# Side-chain changes in a minibinder against an RNase H domain protein

A phenylalanine on a β-strand offered a broad aromatic surface at one site on the target, an RNase H type-1 domain-containing protein from Lactobacillales. Two leucines and the N-terminal methionine extended this nonpolar patch, and charged side chains lay nearby.

Target sequence: MLKVYTDAAVNGNPGSAGIGIVISGNGIYEQLAIPLSGKWDNHSAEWEAMRIAIKWVETNQTLDSLILLYTDSQVVARSISKKYVKNINFKPFLTDCLSSLNHFPFYEIHWIPEKQNKGADNLAKQGLQKAINS

Starting binder, 72 residues: QSPEVRAAEAEIRRLKAEARGILRGFVRRAAAKNGRSERDIEQDEERVAVELYAIQRRVRRAEARKDRARAQ

The predicted pose of the binder on its target:
């Protein structure tokens, strides 16, 4: 079973942004701190963190993997769980995430409080610092 | 579609629904903690993973039956 934690950090709203991703299970442990280009609001950065994480798993893991997704964004968690989002700005993110996830036999997304997502939060802050310094 | 294809498709849907229920159950237990150690949660996860991989093998067998039935 593969566990995926995502978070984003933004300096401003909109502002410079970074994402953090922790992937563990199936004999791997990956930590990604990625700077984002351009300016981001908090919600779009959380969506981008999840989109990139799912794409990484699709590219780097076998498609018979069992996937658990964790985020402290209620919008991201609920939208993926329901396969629906009202906000037109989030529909492209949701579509991309679902397209990739449909390749896997079993996946589930769960919301977690920020205090339980500190690994991904720390990586997101590292990613943000890289974005500021570039 | 043949009755054999329809039966295989129904089994696949049932198996996938069972797997989602098992996975949601694990997530709820892990979130609740109920005084359990991190090691206890990991052991629960291992049991769940074994169960889910068994269901996945059954799904693959049902898919193979579906494919054979369609080749006729």
């Amino acid at each position: 079973m593969l566990k995926v934690y995502t978070d984003a950090a933004v300096n401003g709203n909109p502002g410079s942004a970074g994402i953090g991703i922790v992937i563990s299970g199936n004999g791997i442990y990956e930590q990604l701190a990625i700077p984002l280009s351009g300016k981001w609001d908090n919600h779009s950065a959380e969506w981008e963190a999840m989109r990139i994480a799912i794409k990484w798993v699709e590219t780097n893991q076998t498609l018979d993997s069992l996937i658990l997704l964790y985020t402290d964004s209620q919008v991201v968690a609920r939208s993926i769980s329901k396969k629906y989002v009202k906000n037109i700005n989030f529909k492209p993110f949701l579509t991309d995430c679902l397209s990739s996830l449909n390749h896997f036999p079993f996946y589930e997304i769960h919301w977690i409080p920020e205090k339980q997502n500190k690994g991904a939060d720390n990586l997101a802050k590292q990613g943000l610092q890289k974005a500021i310094n570039s | 579609q043949s009755p054999e294809v329809r039966a295989a498709e129904a089994e696949i849907r049932r198996l996938k629904a069972e797997a989602r229920g098992i996975l949601r159950g694990f997530v709820r237990r892990a979130a609740a903690k109920n005084g359990r150690s991190e090691r206890d949660i990991e052991q629960d996860e291992e049991r769940v993973a074994v169960e889910l991989y068994a269901i996945q093998r059954r799904v693959r067998r049902a898919e193979a039956r579906k494919d054979r039935a369609r080749a006729q």

The binder met the site with two helices. Helix 1 reached target Leu68, Phe106, Glu108 and His110, while helix 2 lay against target Met1, Lys3, Asp64 and Leu66. All structures and outcomes were computed rather than measured, with each effect resting on a score for the predicted interface. Each candidate was made from, and compared with, the best design so far, called the baseline.

## Candidate 1: A31I

Binder Ala31, on helix 1, only grazed target His110. Replacing it with isoleucine left the score essentially unchanged. The larger side chain packed against His110, but binder Arg60 lost its salt bridge to target Asp64. The starting design remained the baseline.

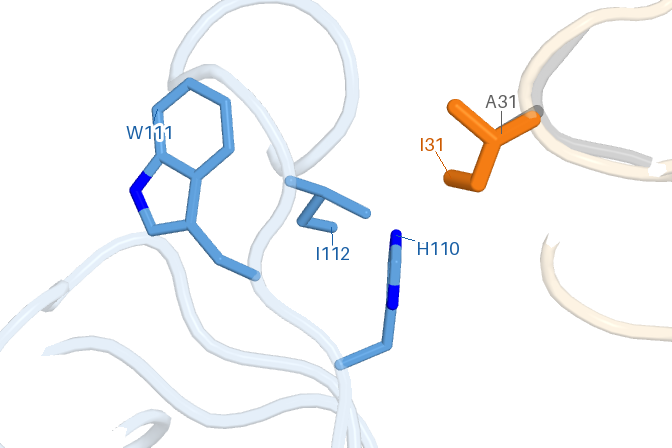
A31I beside target His110, Trp111 and Ile112, with the old side chain in gray, the new one in orange and target residues in blue. Each close-up shows one of several predicted models, with close polar atoms joined by dashes; a bond that most other predictions lack is treated as absent in the text.

## Candidate 2: R24P

Proline replaced binder Arg24, which lay against target Glu108 and formed a salt bridge with it. The candidate came out behind in the prediction and could not be placed reliably. Proline lacks both a positive charge and a backbone amide hydrogen, so a lost ion pair and a distorted helix 1 were both plausible causes.

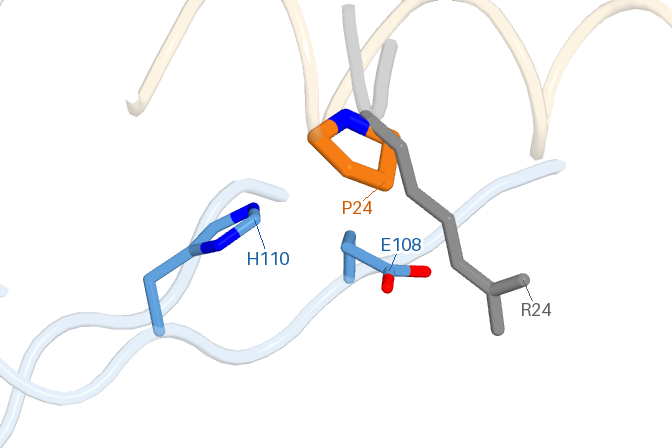
R24P with target Glu108 and His110.

## Candidate 3: A31Q + E45V

Binder Ala31, at the edge of target His110, became glutamine. On helix 2, valine replaced Glu45, which touched target Met1 and formed a salt bridge with target Lys3. Predicted affinity fell, and the binding geometry was uncertain. Valine's poor fit to helices may have contributed, although the two changes were not separated.

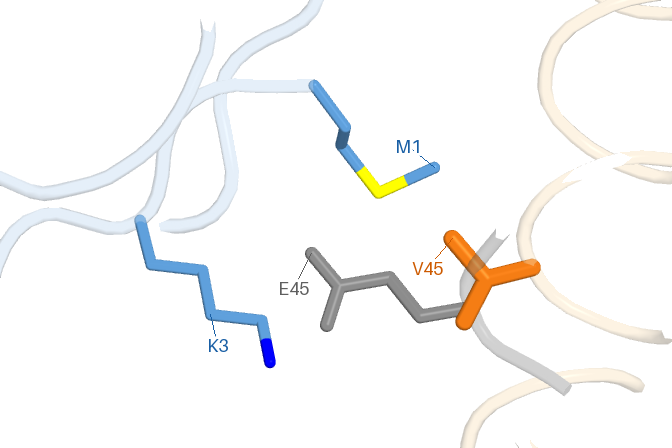
E45V with target Met1 and Lys3.

## Candidate 4: L52N

Binder Leu52, resting on target Leu66 from helix 2, was changed to asparagine. The result was inferior by the score, with no dependable pose. A polar amide probably made a poor partner for leucine, since it would shed water without gaining hydrogen bonds in return.

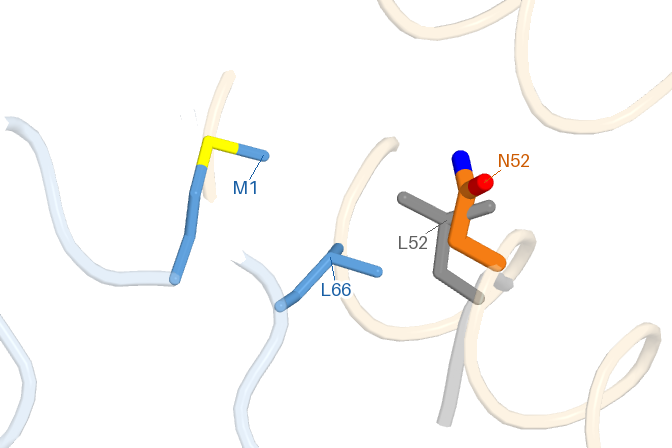
L52N near target Met1 and Leu66.

## Candidate 5: E45W + Q56Y

Aromatic residues replaced binder Glu45, the partner of target Met1 and Lys3, and binder Gln56, which hydrogen-bonded to the backbone of target Asp64. This pair came out behind the baseline. The modelled complex was too uncertain to show which helix 2 change was responsible.

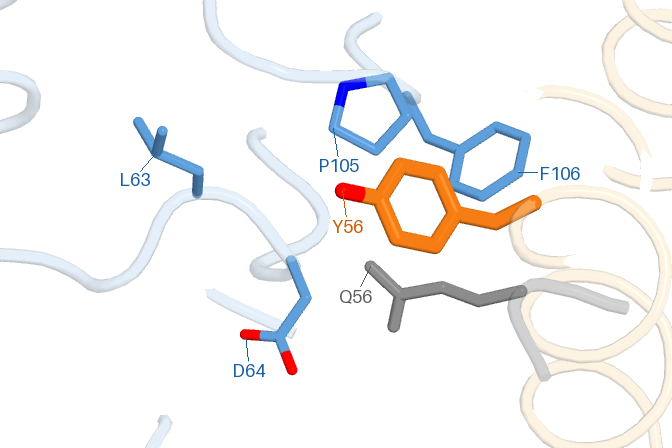
Q56Y among target Leu63, Asp64, Pro105 and Phe106.

## Candidate 6: L52W + Y53S

Binder Leu52 became tryptophan and its neighbor Tyr53 became serine. Both original residues contacted target Leu66, and the tyrosine also hydrogen-bonded to target Asn26 and the Met1 backbone. Predicted affinity dropped, and no clear pose emerged. Crowding by tryptophan, loss of the tyrosine's contacts, or both could have been the cause.

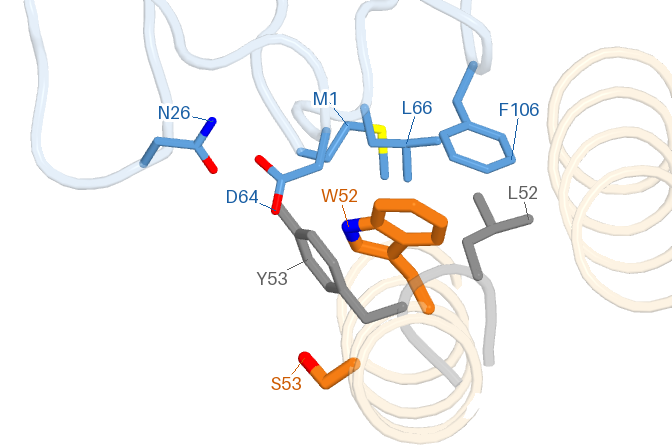
L52W + Y53S with target Met1, Asn26, Asp64, Leu66 and Phe106.

## Candidate 7: E45Q

Glutamine removed the charge of binder Glu45, beside target Met1 and Lys3, while preserving its shape. The candidate finished about level with the baseline and was not kept. Gln45 still touched Met1 but no longer paired with Lys3. Elsewhere, binder Leu52 reached target Phe106 and the Arg60 salt bridge disappeared. The charge at position 45 thus appeared dispensable.

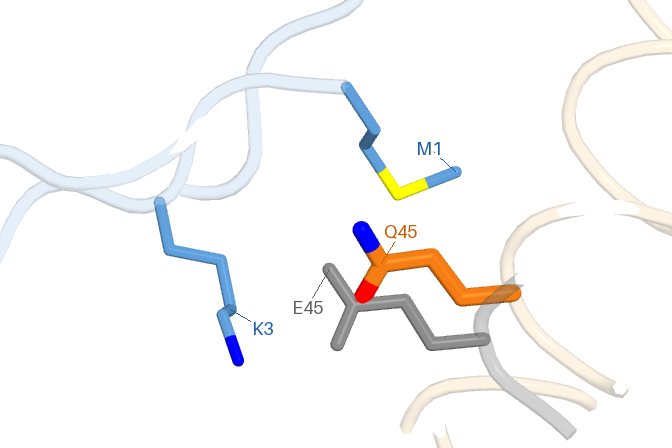
E45Q beside target Met1 and Lys3.

## Candidate 8: E45I

The same binder glutamate, with its contacts to target Met1 and Lys3, was next changed to isoleucine. Predicted affinity fell sharply, and the binder had no reliable placement. Because glutamine had been tolerated, lost charge alone was an unlikely explanation. The position seemed to prefer a flexible, polar side chain to a nonpolar one branched next to the backbone.

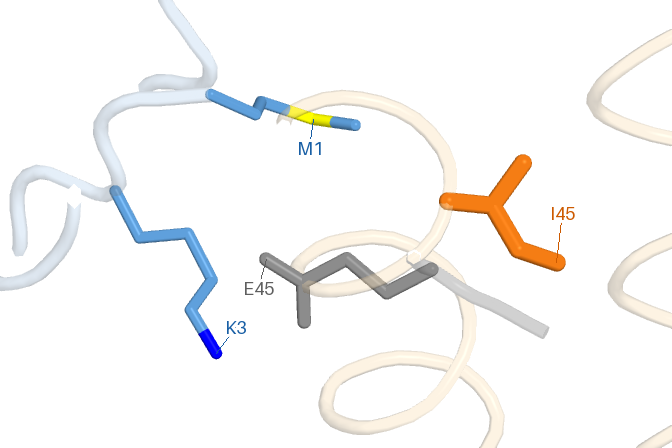
E45I laid onto the earlier design's pose, with target Met1 and Lys3.

## Candidate 9: R24K + E45W

Lysine replaced binder Arg24 and tryptophan replaced Glu45, the salt-bridge partners of target Glu108 and Lys3, respectively. By the score this candidate was inferior, and its contacts were unresolved. Lysine retains a positive charge, which made tryptophan the likelier cause, though neither change was tested alone.

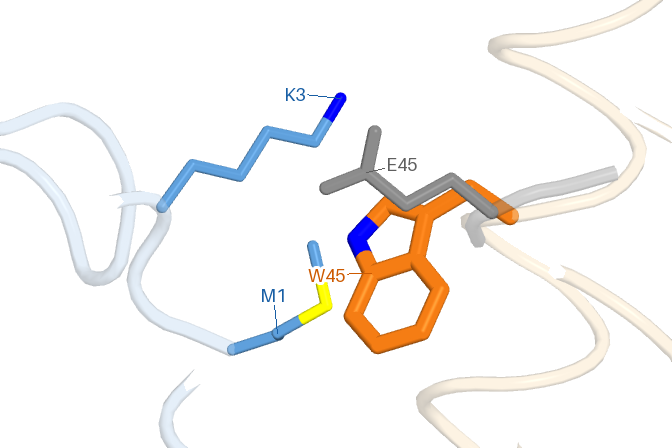
E45W next to target Met1 and Lys3.

## Candidate 10: Q56H

Binder Gln56, which lay against target Asp64 and hydrogen-bonded to its backbone, became histidine. The candidate came out far ahead in the prediction and became the baseline.

His56 packed against target Pro105 and Phe106. Binder Leu52 also reached Phe106, while binder Phe26 met target Met1 and Glu45 hydrogen-bonded to that residue's backbone. Binder Lys16 left Phe106, and Arg60 lost its salt bridge to Asp64. The flat imidazole probably suited the proline and phenylalanine rings well enough to outweigh the lost contacts. Tyrosine had been tried here only alongside E45W, so its own effect remained unknown.

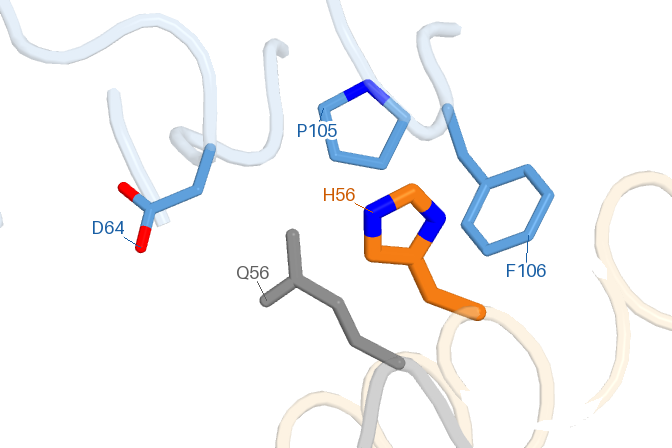
Q56H with target Asp64, Pro105 and Phe106.

## Candidate 11: V59G

Glycine replaced binder Val59, a helix 2 residue in marginal contact with target Phe106. Predicted affinity fell. Gly59 made no consistent contact with the target, and with so little packing to lose, glycine's tendency to loosen helices was a plausible cause.

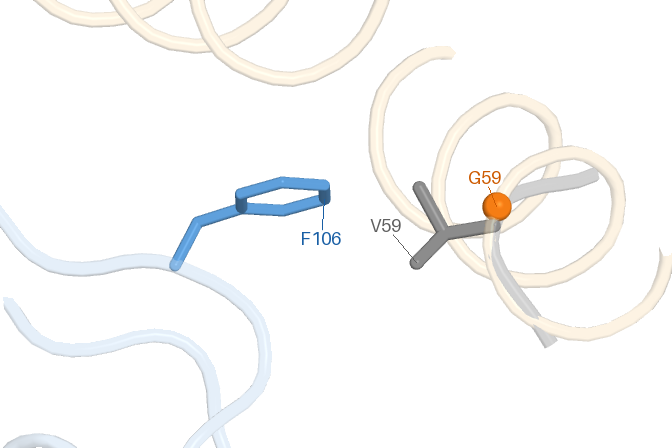
V59G near target Phe106.

## Candidate 12: A19G + A49T

Binder Ala19, on helix 1 against target Phe106, became glycine. Ala49 on helix 2, which in this baseline only brushed target Leu66, became threonine. The pair was superior by the score, and both changes joined Q56H in the baseline.

Thr49 packed against Leu66, whereas Gly19 scarcely reached Phe106. Binder Leu23 gained contact with target Met1, as did Val27 with target Glu108, while Glu45 lost its bond to the Met1 backbone and His56 left Phe106. Less bulk on one helix and more on the other may have let the binder settle differently, but neither change could be credited alone.

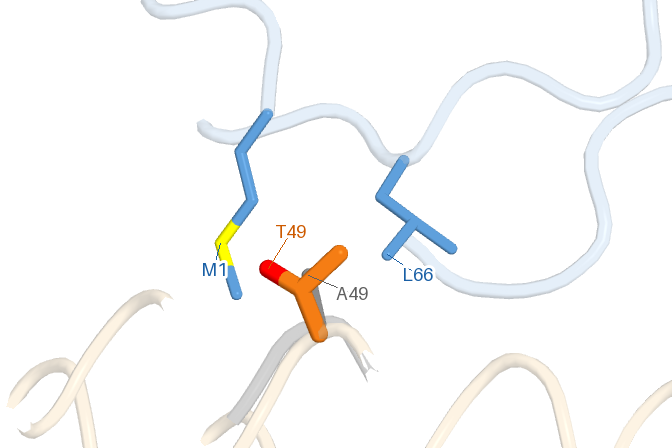
A49T with target Met1 and Leu66.

## Candidate 13: L23N + A31H

Asparagine replaced binder Leu23, which reached from helix 1 to target Met1, Leu68, Phe106, Tyr107 and Glu108. Histidine replaced Ala31, by now packed against target His110. The candidate came out far behind, without a trustworthy pose. A polar amide in the nonpolar center was the likelier problem, although histidine may have contributed.

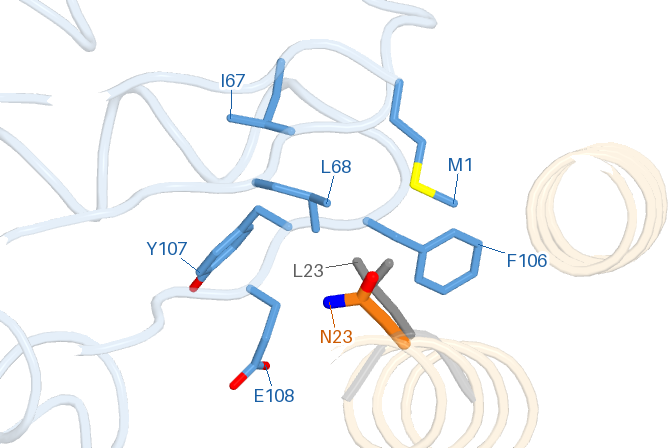
L23N laid onto the earlier design's pose, among target Met1, Leu68, Phe106, Tyr107 and Glu108.

## Candidate 14: G19S + L23R

Binder Gly19, at the fringe of target Phe106, became serine, and Leu23, in the middle of the nonpolar patch, became arginine. A large fall in predicted affinity followed, and the pose was undetermined. Burying a long, charged side chain at position 23 would probably be costly, but serine's share was unknown.

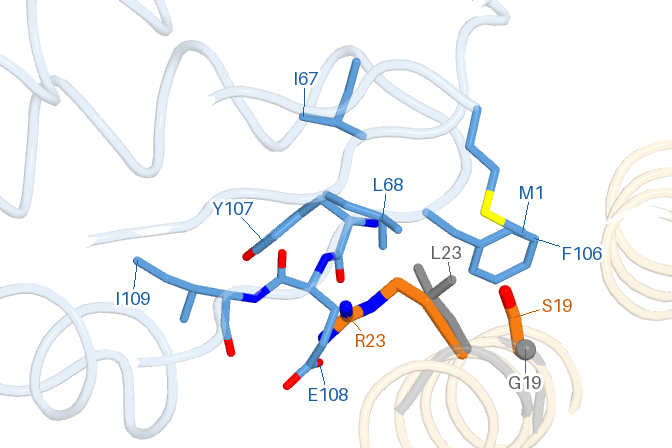
G19S + L23R laid onto the earlier design's pose, near target Met1, Leu68, Phe106, Tyr107 and Glu108.

## Candidate 15: F26I + V48M

Binder Phe26 on helix 1 and Val48 on helix 2, both touching target Met1, became isoleucine and methionine. The result was far inferior by the score. Ile26 only skimmed target Met1 and Leu68, and Met48 found no stable partner. Binder Val27 also lost target Glu108, and Thr49 lost target Leu66, suggesting that packing around Met1 had helped seat both helices.

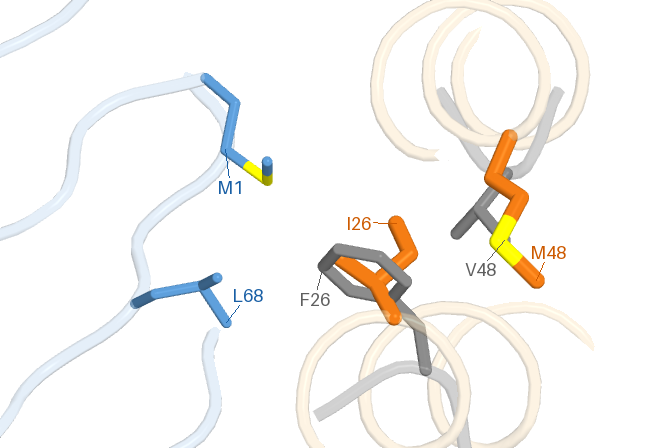
F26I + V48M with target Met1 and Leu68.

## Candidate 16: T49K

Lysine took the place of binder Thr49, which rested on target Leu66. Predicted affinity held about steady, so threonine stayed. Lys49 contacted both Leu66 and target Met1, and binder Glu45 regained its bond to the Met1 backbone. Lysine's methylene groups probably supplied packing comparable to threonine's.

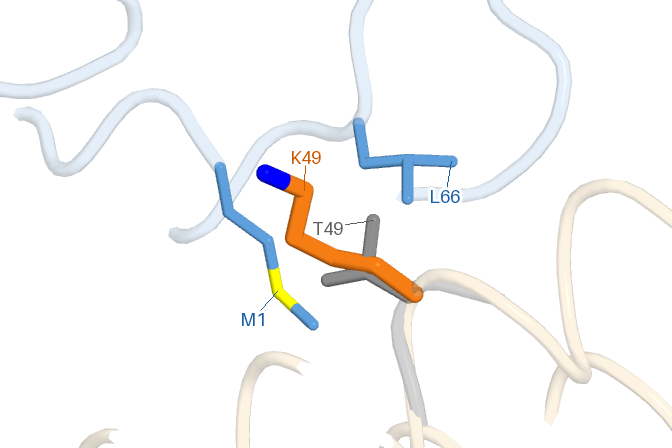
T49K beside target Met1 and Leu66.

## Candidate 17: A31V

Binder Ala31, against target His110, was enlarged to valine. The candidate roughly tied with the baseline and was not carried forward. Val31 kept the His110 contact, and binder Glu45 again bonded to the target Met1 backbone. As with isoleucine, extra nonpolar bulk here seemed to add little.

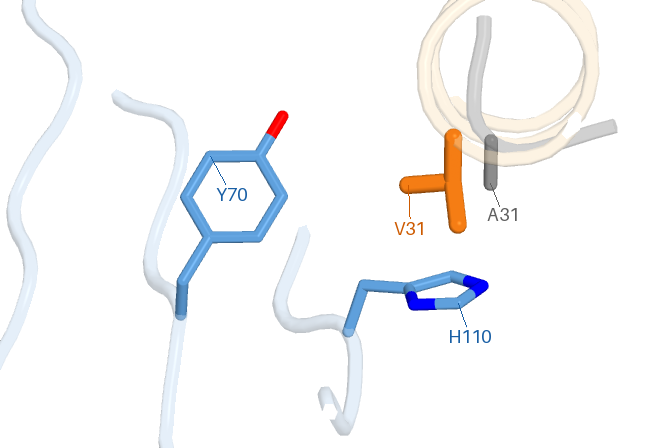
A31V with target Tyr70 and His110.

## Candidate 18: G19Y + Y53N

Tyrosine replaced binder Gly19, which hardly reached target Phe106. Asparagine replaced Tyr53, which in this baseline lay on target Leu66 and hydrogen-bonded to the Asp64 backbone. The prediction put this candidate far behind and gave no settled pose. A ring at position 19 may have crowded Phe106, or asparagine may have been too short to preserve the contacts at 53.

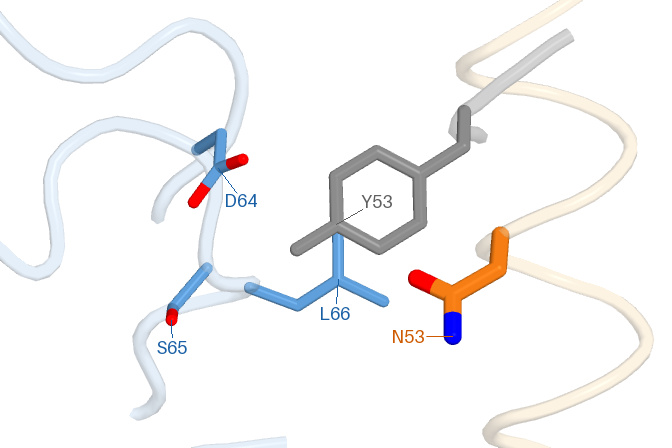
Y53N near target Asp64, Ser65 and Leu66.

## The best design and the preferences of the site

Candidate 12, carrying A19G + A49T + Q56H, was the best overall. It came out far ahead of the start, with a confidently predicted interface.

Final sequence: QSPEVRAAEAEIRRLKAEGRGILRGFVRRAAAKNGRSERDIEQDEERVTVELYAIHRRVRRAEARKDRARAQ

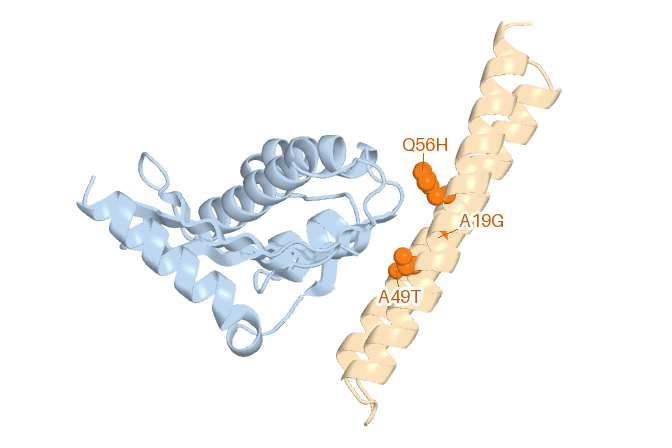
The final complex, with the target in pale blue, the binder in pale orange and side chains that differ from the start as orange spheres.

The predictions favored a nonpolar core spanning both helices. Binder Leu23 filled the center, Phe26 and Val48 met target Met1, and Val27 covered target Leu68, Glu108 and His110. Binder Thr49, Leu52 and Tyr53 lay on target Leu66, with Leu52 and Ile55 against Phe106. The clearest single preference was for histidine at binder position 56, its ring against target Pro105.

Around this core, the predictions favored a flexible polar residue, glutamate or glutamine, at binder position 45, and Arg24 remained against target Glu108. Position 31 accepted alanine, valine or isoleucine, and position 49 threonine or lysine. Glycine at 19 was supported only in combination with a change at 49.

The single changes to avoid were proline at 24, isoleucine at 45, asparagine at 52 and glycine at 59. Paired changes argued, less directly, against polar or charged residues at 23, small replacements for Tyr53, and disturbing the packing around target Met1.